Engineer: The target is a bacterial phage-related protein, or possibly one domain of it. Its sequence is: MYEIVFYRDKRGREPVKEFLLRLLKERQEGSRERLHKISHHLSILHLHGTRAGENYIKHLEDRIWQLRPVGDCLLFASIIRGKFVLLHYFAKQNYRIPKREIERAKVRLADLQERIKDEPYWF

The binder is a nanobody, starting as: QLQLVESGGGLVQAGGSMRLSCAASGSIGTGLMGWHRQAPGKQRELVAAIMNNLSDSDDSVKGRFTISRDNTKNTVYLQMNSLKVEDTAVYYCARYEYLGGKPPTYWGQGTQVTVSS

This is the structural model for those sequences.
Amino acid sequence: MYEIVFYRDKRGREPVKEFLLRLLKERQEGSRERLHKISHHLSILHLHGTRAGENYIKHLEDRIWQLRPVGDCLLFASIIRGKFVLLHYFAKQNYRIPKREIERAKVRLADLQERIKDEPYWF
Amino acid sequence: QLQLVESGGGLVQAGGSMRLSCAASGSIGTGLMGWHRQAPGKQRELVAAIMNNLSDSDDSVKGRFTISRDNTKNTVYLQMNSLKVEDTAVYYCARYEYLGGKPPTYWGQGTQVTVSS
Repeated sequence: MYEIVFYRDKRGREPVKEFLLRLLKERQEGSRERLHKISHHLSILHLHGTRAGENYIKHLEDRIWQLRPVGDCLLFASIIRGKFVLLHYFAKQNYRIPKREIERAKVRLADLQERIKDEPYWF
Repeated sequence: QLQLVESGGGLVQAGGSMRLSCAASGSIGTGLMGWHRQAPGKQRELVAAIMNNLSDSDDSVKGRFTISRDNTKNTVYLQMNSLKVEDTAVYYCARYEYLGGKPPTYWGQGTQVTVSS
């Protein structure tokens, strides 16, 4: 099984975690459905890692992967110690992922990799 | 078929504490689990939910009730502190699944919590 962790920036903010907490607090039918889909896809990533089928998990570029709950997209990477870090969330508007979203995930991954050098037990 | 069994309910005085347990017949993993309650004459309402290491409690019980999970025991807990008479209800454990347009929800049989003044 694979551990799933949240990207934390230098100020201790965790944007993907904060998003999921907001969905947990919401009681509207649409937010419940989004949460159920995301929870299902996270369970698949936890159990199977990136070997799950392309309906759930797809490689994008470099070290960035996507988790594909319908209507939502979570970008993640595998890092040191075989853990997956959730880097970025966005609501999907089109079939193509906007380049800016991939770049946001890359910037966050680079920030994390720099801090791992300074904090050897970060993950 | 996943089975859920609640325990730990009973009679408690207002201001007291109680911990409910929900034992699952199989692995609960990181999946979405919740505690609901139903007071007499009212609709069942969500009290707290947990997914992975993320949890939240309803505003009506925020700061008093905490949901937690122990995967080694396949058990979800509800720690209830500073109990009030209005917390009197049958408490149900739930597991939410997603299978397309008709997601199954697995429910426990419930455990009665009665808060006396």

Where does it sit?

Analyst: On a mostly helical surface. Numbering each chain sequentially, the target offers hydrophobic Leu20, Leu21, Leu24 and Leu35, basic Lys17, Lys25 and Arg27, a polar stretch from His36 to His46, and a strand carrying Ile4 and Phe6. All structures and outcomes here are computed predictions, with no binding measurements behind them.

Engineer: What happens with Gly31→Arg, Leu54→Phe and Tyr98→Lys, one in each CDR?

Analyst: Predicted affinity falls sharply. Originally, Gly31 skims target Ser39 and Ser43, Leu54 rests against target Phe6, Lys17, Leu20 and Leu21, and Tyr98 lies along target Glu33, His36, Lys37 and His40. The variant cannot be placed reliably, so no single mutation can be blamed.

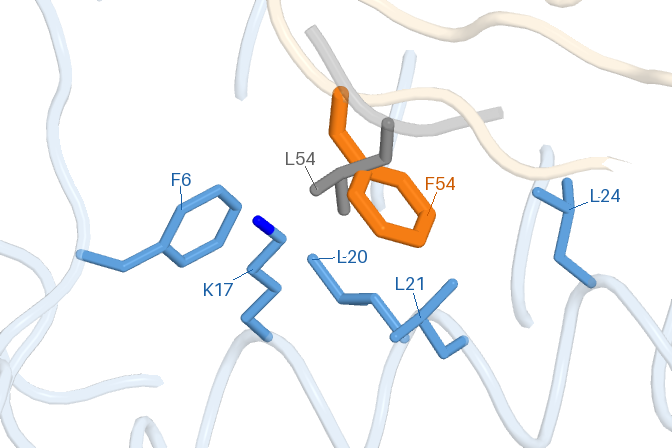
Leu54→Phe is shown near target Phe6, Lys17, Leu20 and Leu21, with the old side chain gray, the new one orange and target residues blue. Each close-up shows one of several predicted models, with close polar atoms joined by dashes; some don't hold up in repeat predictions, and the text doesn't count them.

Engineer: And Leu32→Phe, in CDR1?

Analyst: It ranks lower than the start. Leu32 contacts target Leu35, and its backbone hydrogen-bonds to target Ser39. A ring may be too bulky here, though there is no dependable pose to confirm that.

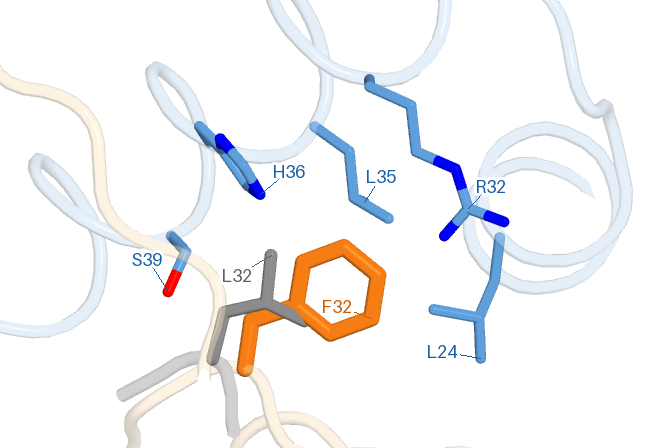
Leu32→Phe appears with target Leu35, His36 and Ser39.

Engineer: What about Thr30→Gln and Gly31→Ser in CDR1, with Tyr98→Asn in CDR3?

Analyst: Together they are expected to hurt. Thr30 leans on target His46 in the start, and asparagine probably cannot cover the helix as binder Tyr98 does. The new placement is uncertain, however, and the start remains the running best.

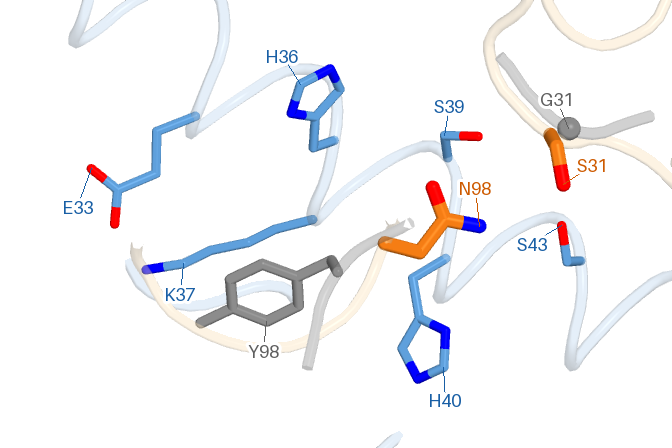
Tyr98→Asn and Gly31→Ser are drawn beside target His36, Lys37, Ser39 and His40.

Engineer: How do Asn52→Phe and Asn53→Asp in CDR2 fare with Glu97→Asp in CDR3?

Analyst: They give a large predicted gain and become the running best. The old residues made little or no contact. Now Phe52 nestles against target Ile4, Phe6 and Leu42, Asp53 forms a salt bridge with target Lys17, and Asp97 hydrogen-bonds to target Ser43. Binder Tyr98 adds a backbone hydrogen bond to target His40. Covering a hydrophobic patch and pairing charges both plausibly help, but their shares cannot be separated.

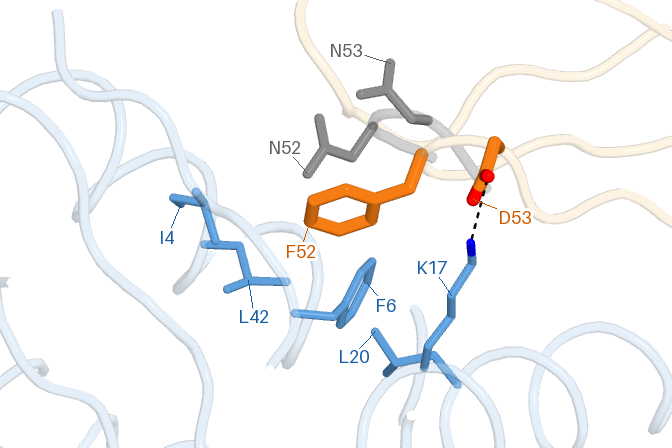
Asn52→Phe and Asn53→Asp are shown with target Ile4, Phe6, Lys17 and Leu42.

Engineer: What does Leu32→Phe do on this background?

Analyst: It ranks far lower than the running best. Leucine sat against target Leu35, whereas the phenylalanine variant has no trustworthy pose, so its contacts offer no explanation.

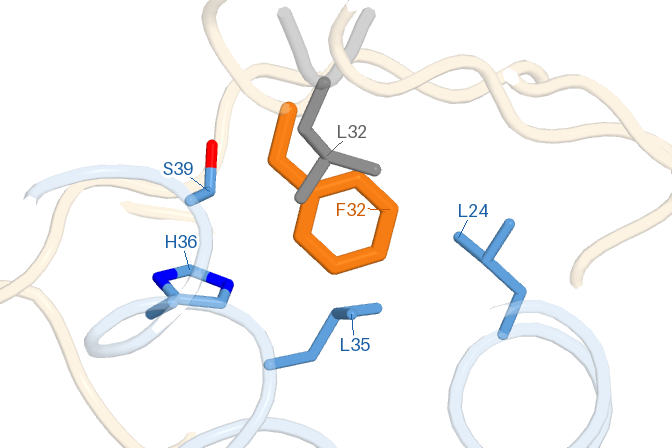
Leu32→Phe is seen near target Leu24, Leu35 and Ser39.

Engineer: And Gly31→Gln, Phe52→Tyr and Asp97→Thr?

Analyst: That is a predicted loss. Gln31 gains a hydrogen bond to target Ser43, but Thr97 loses the one aspartate made. Tyr52 still touches target Ile4 and bonds to its backbone, yet gives up target Phe6 and Leu42. The new polar contacts may not repay the lost hydrophobic packing.

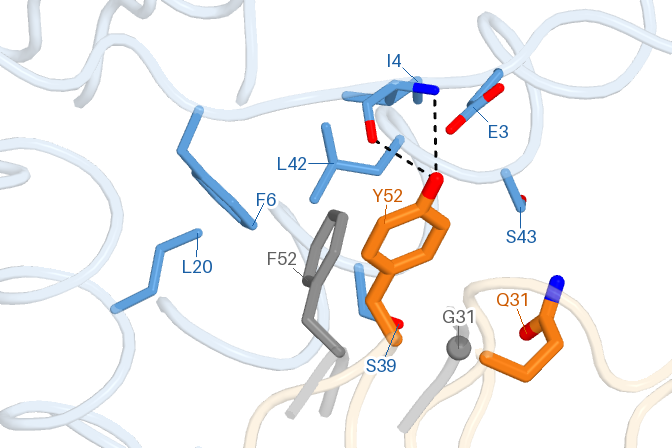
Phe52→Tyr and Gly31→Gln appear with target Ile4, Phe6, Leu42 and Ser43.

Engineer: What of Ser55→Tyr and Ser57→Glu in CDR2, plus Arg95→Gly in CDR3?

Analyst: Predicted affinity is essentially unchanged, so they are not kept. Position 55 still only brushes target Leu21 and Leu24, as 57 does target Arg27, and 95 loses a faint contact with target Ser43. Binder Asp56 gains a salt bridge to target Lys25, without evident net benefit.

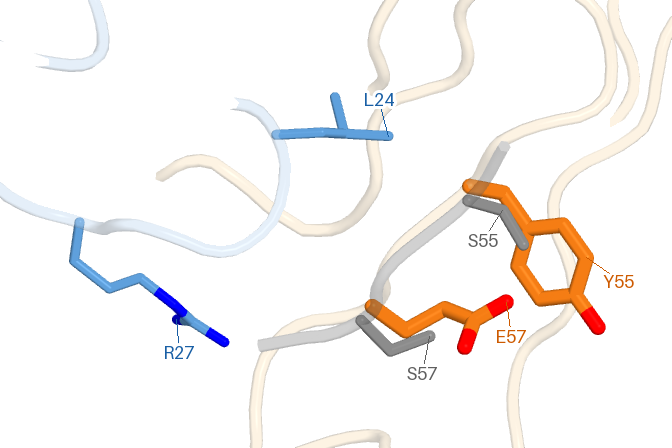
Ser55→Tyr and Ser57→Glu are drawn with target Leu24 and Arg27.

Engineer: And Ser55→Thr alone?

Analyst: It ranks higher and is carried forward. Threonine, like serine, only grazes target Leu21 and Leu24, but binder Asp56 now pairs with target Lys25, and binder Arg95 hydrogen-bonds to target Ser43. The branched side chain may steady the loop. That salt bridge also appears in the previous variant, so it may not be the whole explanation.

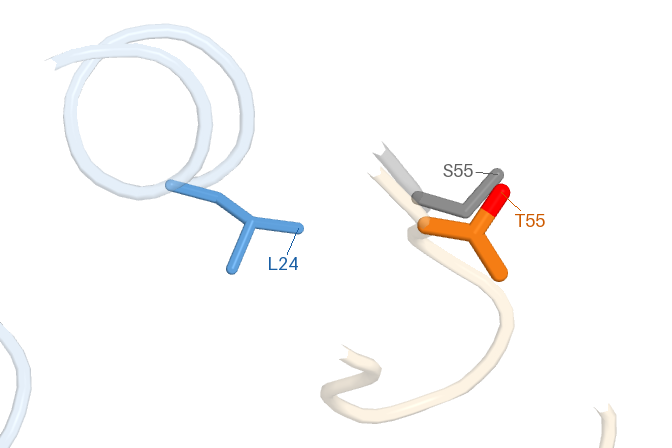
Ser55→Thr is shown beside target Leu24.

Engineer: What about its CDR2 neighbour, Asp56→Trp?

Analyst: By the model, that variant is far less likely to bind. Tryptophan keeps the packing against target Leu24 and Lys25 but cannot make aspartate's salt bridges to target Lys25 and Arg27. The bridge from binder Asp53 to target Lys17 also disappears. This basic patch seems to favor a negative charge.

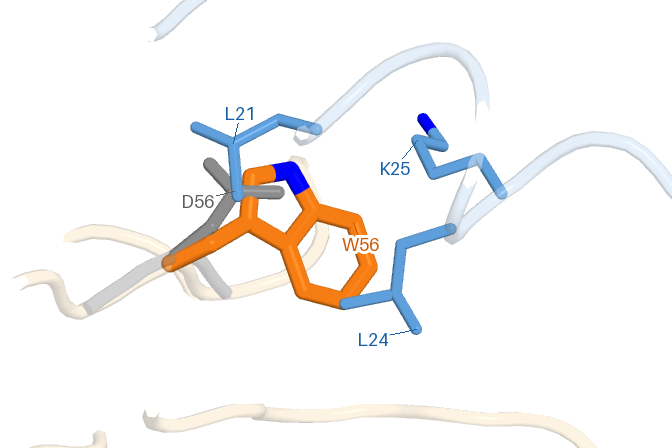
Asp56→Trp appears near target Leu21, Leu24 and Lys25, with the old binder laid onto the new pose.

Engineer: How does Pro103→Leu in CDR3 do?

Analyst: Predicted affinity rises, and it joins the running best. Proline touched target His36, while leucine reaches target Glu33 too, and binder Tyr98 picks up target His41. Longer reach or a freer backbone could let CDR3 settle against the helix.

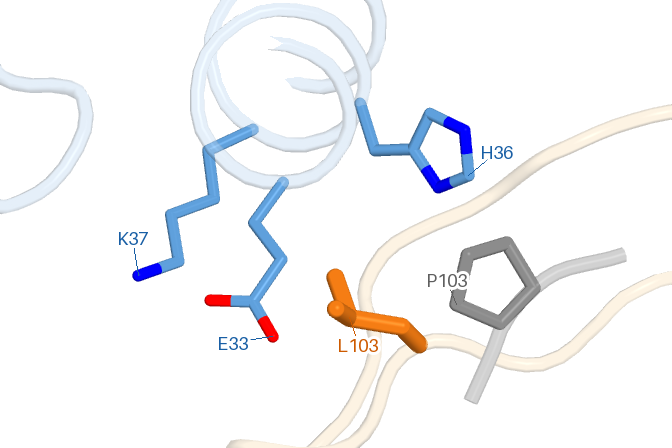
Pro103→Leu is shown by target Glu33, His36 and Lys37, with the old binder overlaid on the new pose.

Engineer: Suppose Leu32→Phe comes with Met51→Phe in CDR2 and Leu103→Pro?

Analyst: The predicted loss is large. Phe32 adds target Leu24 and Arg32 while leaving His36, and Phe51 adds target Leu20 and Leu42 to methionine's Leu35, Ile38 and Ser39. But Pro103 holds no steady contact, binder Asp97 loses its hydrogen bond to target His40, and binder Tyr98 leaves target His41. Extra packing may come at CDR3's expense.

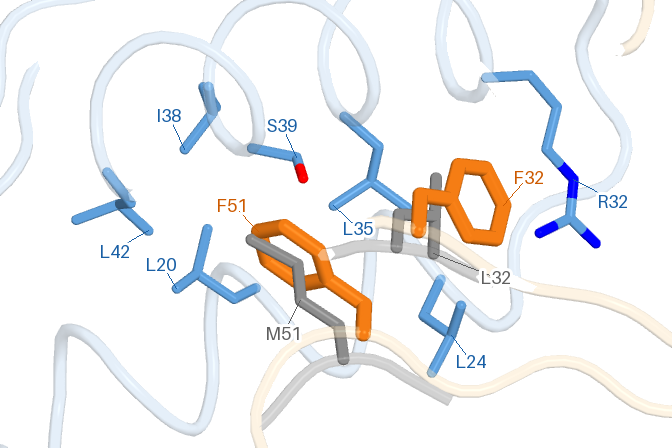
Met51→Phe and Leu32→Phe are drawn among target Leu20, Leu24, Leu35 and Leu42.

Engineer: And Leu54→Phe, Ser57→Arg and Asp58→Leu, all in CDR2?

Analyst: They rank far lower. Phe54 keeps leucine's contacts and adds target Phe6, but Leu58 forfeits the salt bridge to target Arg27, and Arg57 puts a positive charge near that same residue. Poorer charge matching is a plausible cause, though it is not isolated.

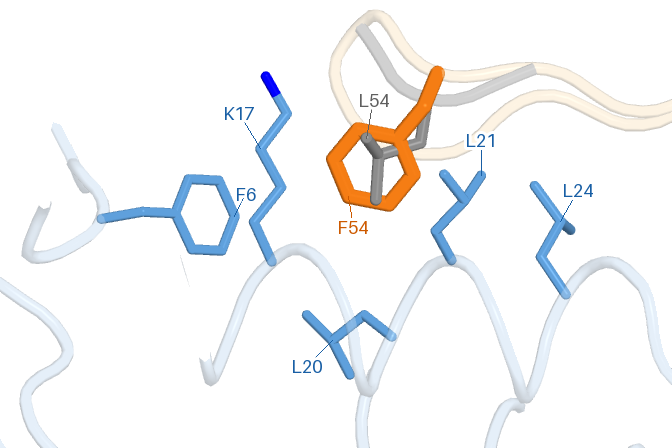
Leu54→Phe is seen with target Phe6, Lys17, Leu20 and Leu21.

Engineer: What about Leu32→Phe, Met51→Leu and Leu103→Asn?

Analyst: They are expected to hurt badly. Phe32 adds target Leu24, but Leu51 scarcely reaches target Leu35 and Ser39, and Asn103 only skims target His36. CDR3 again loses its links to target His40 and His41. A new salt bridge from binder Asp59 to target Arg27 apparently cannot compensate.

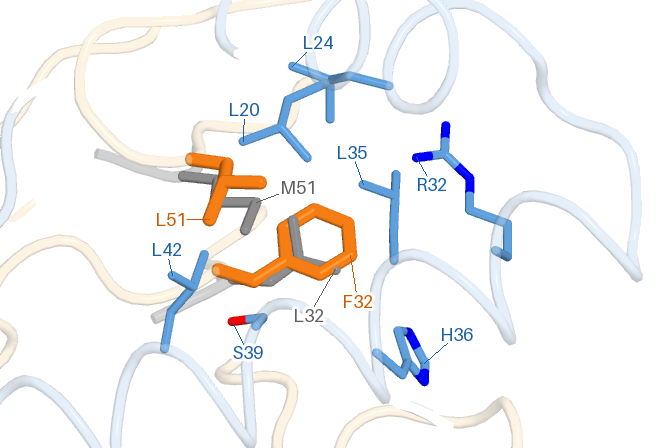
Leu32→Phe and Met51→Leu appear beside target Leu24, Leu35, His36 and Ser39.

Engineer: And Leu32→Phe by itself on the running best?

Analyst: Predicted affinity falls steeply. The ring retains leucine's contacts and adds target Leu24, yet binder Phe52, Asp97 and Tyr98 lose target Phe6, His40 and His41, respectively. This mutation alone therefore reproduces those CDR3 losses, suggesting that its bulk disturbs how the other loops sit.

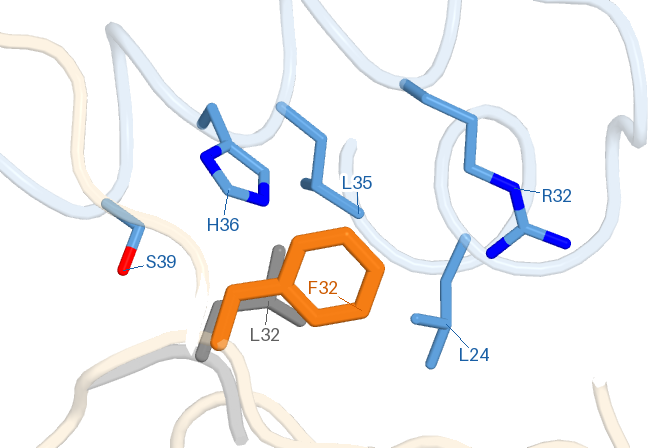
Leu32→Phe is shown with target Leu24, Arg32, Leu35 and His36.

Engineer: What follows from Asp56→Ile, Ser57→Trp and Asp97→Asn?

Analyst: A large predicted loss, with a different pose. Ile56 moves onto target Phe6, Lys17, Leu20 and Leu21, and Trp57 meets target Lys17. Gone are Asp56's salt bridge to target Arg27 and Asp97's hydrogen bond to target His40, which may help set the binder's orientation.

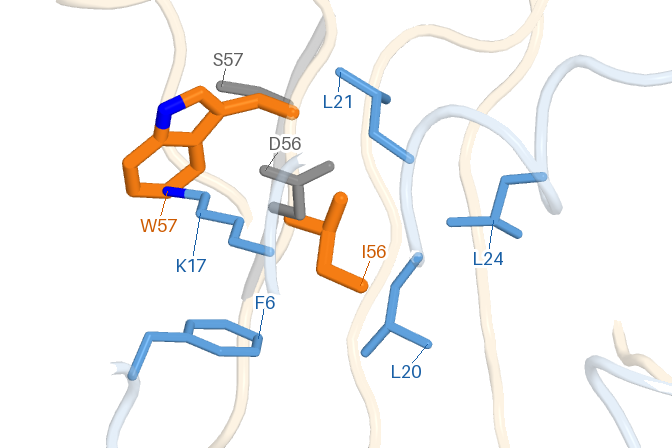
Asp56→Ile and Ser57→Trp are drawn near target Phe6, Lys17, Leu20 and Leu21, with the old binder superimposed on the new pose.

Engineer: How about Gly29→Gln and Gly31→Ala in CDR1, with Ser57→Tyr?

Analyst: This variant ranks higher and becomes the running best. Where glycine hardly reached target His46, Gln29 lies against it and hydrogen-bonds to the backbone of target Ile4. Ala31 stays marginal, and Tyr57 makes a backbone hydrogen bond to target Arg27. Binder Ser27 gains target His46, and binder Thr30 gains target Ile4 and Ser39, although binder Leu32 and Met51 shed some packing. A better-engaged CDR1 may explain the result, but no mutation is isolated.

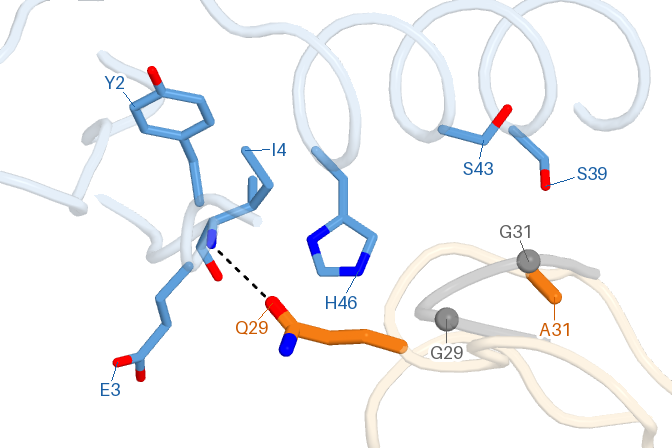
Gly29→Gln and Gly31→Ala appear with target Ile4, Ser39, Ser43 and His46.

Engineer: Which design is best overall?

Analyst: That one, which ranks far higher than the start and has a confidently predicted interface. It carries Gly29→Gln, Gly31→Ala, Asn52→Phe, Asn53→Asp, Ser55→Thr, Ser57→Tyr, Glu97→Asp and Pro103→Leu. Its sequence is: QLQLVESGGGLVQAGGSMRLSCAASGSIQTALMGWHRQAPGKQRELVAAIMFDLTDYDDSVKGRFTISRDNTKNTVYLQMNSLKVEDTAVYYCARYDYLGGKLPTYWGQGTQVTVSS

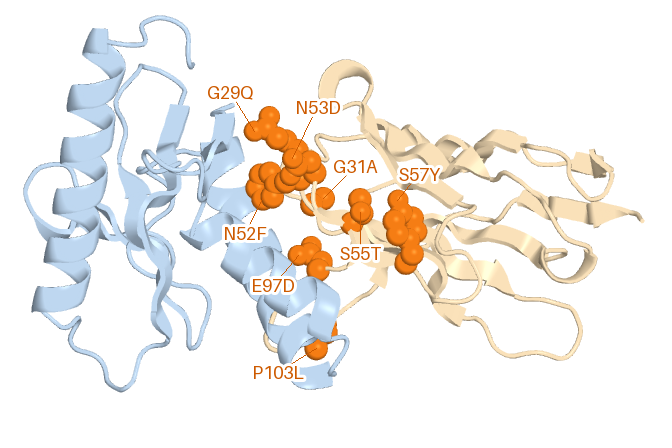
The whole complex shows the target in pale blue and the binder in pale orange, with side chains that differ from the start as orange spheres.

Engineer: So what does this target want from a binder?

Analyst: The predictions favor a CDR2 that is both hydrophobic and acidic: Phe52 against target Ile4, Phe6 and Leu42, Leu54 against target Leu20 and Leu21, a small branched Thr55, and Asp53 and Asp56 facing target Lys17, Lys25 and Arg27. In CDR3 they favor Asp97 bonding to target His40, with aromatic Tyr98 and aliphatic Leu103 along that helix. In CDR1 they favor polar Gln29 and Thr30 near target Ile4 and His46, a small residue at 31, and Leu32 against target Leu35.

The clearest things to avoid are phenylalanine at binder position 32 and tryptophan in place of Asp56. Combined mutations also argue, less firmly, against replacing binder Met51 or Tyr98 or making CDR2 less acidic. Added local packing is not expected to help when it costs contacts in the other loops.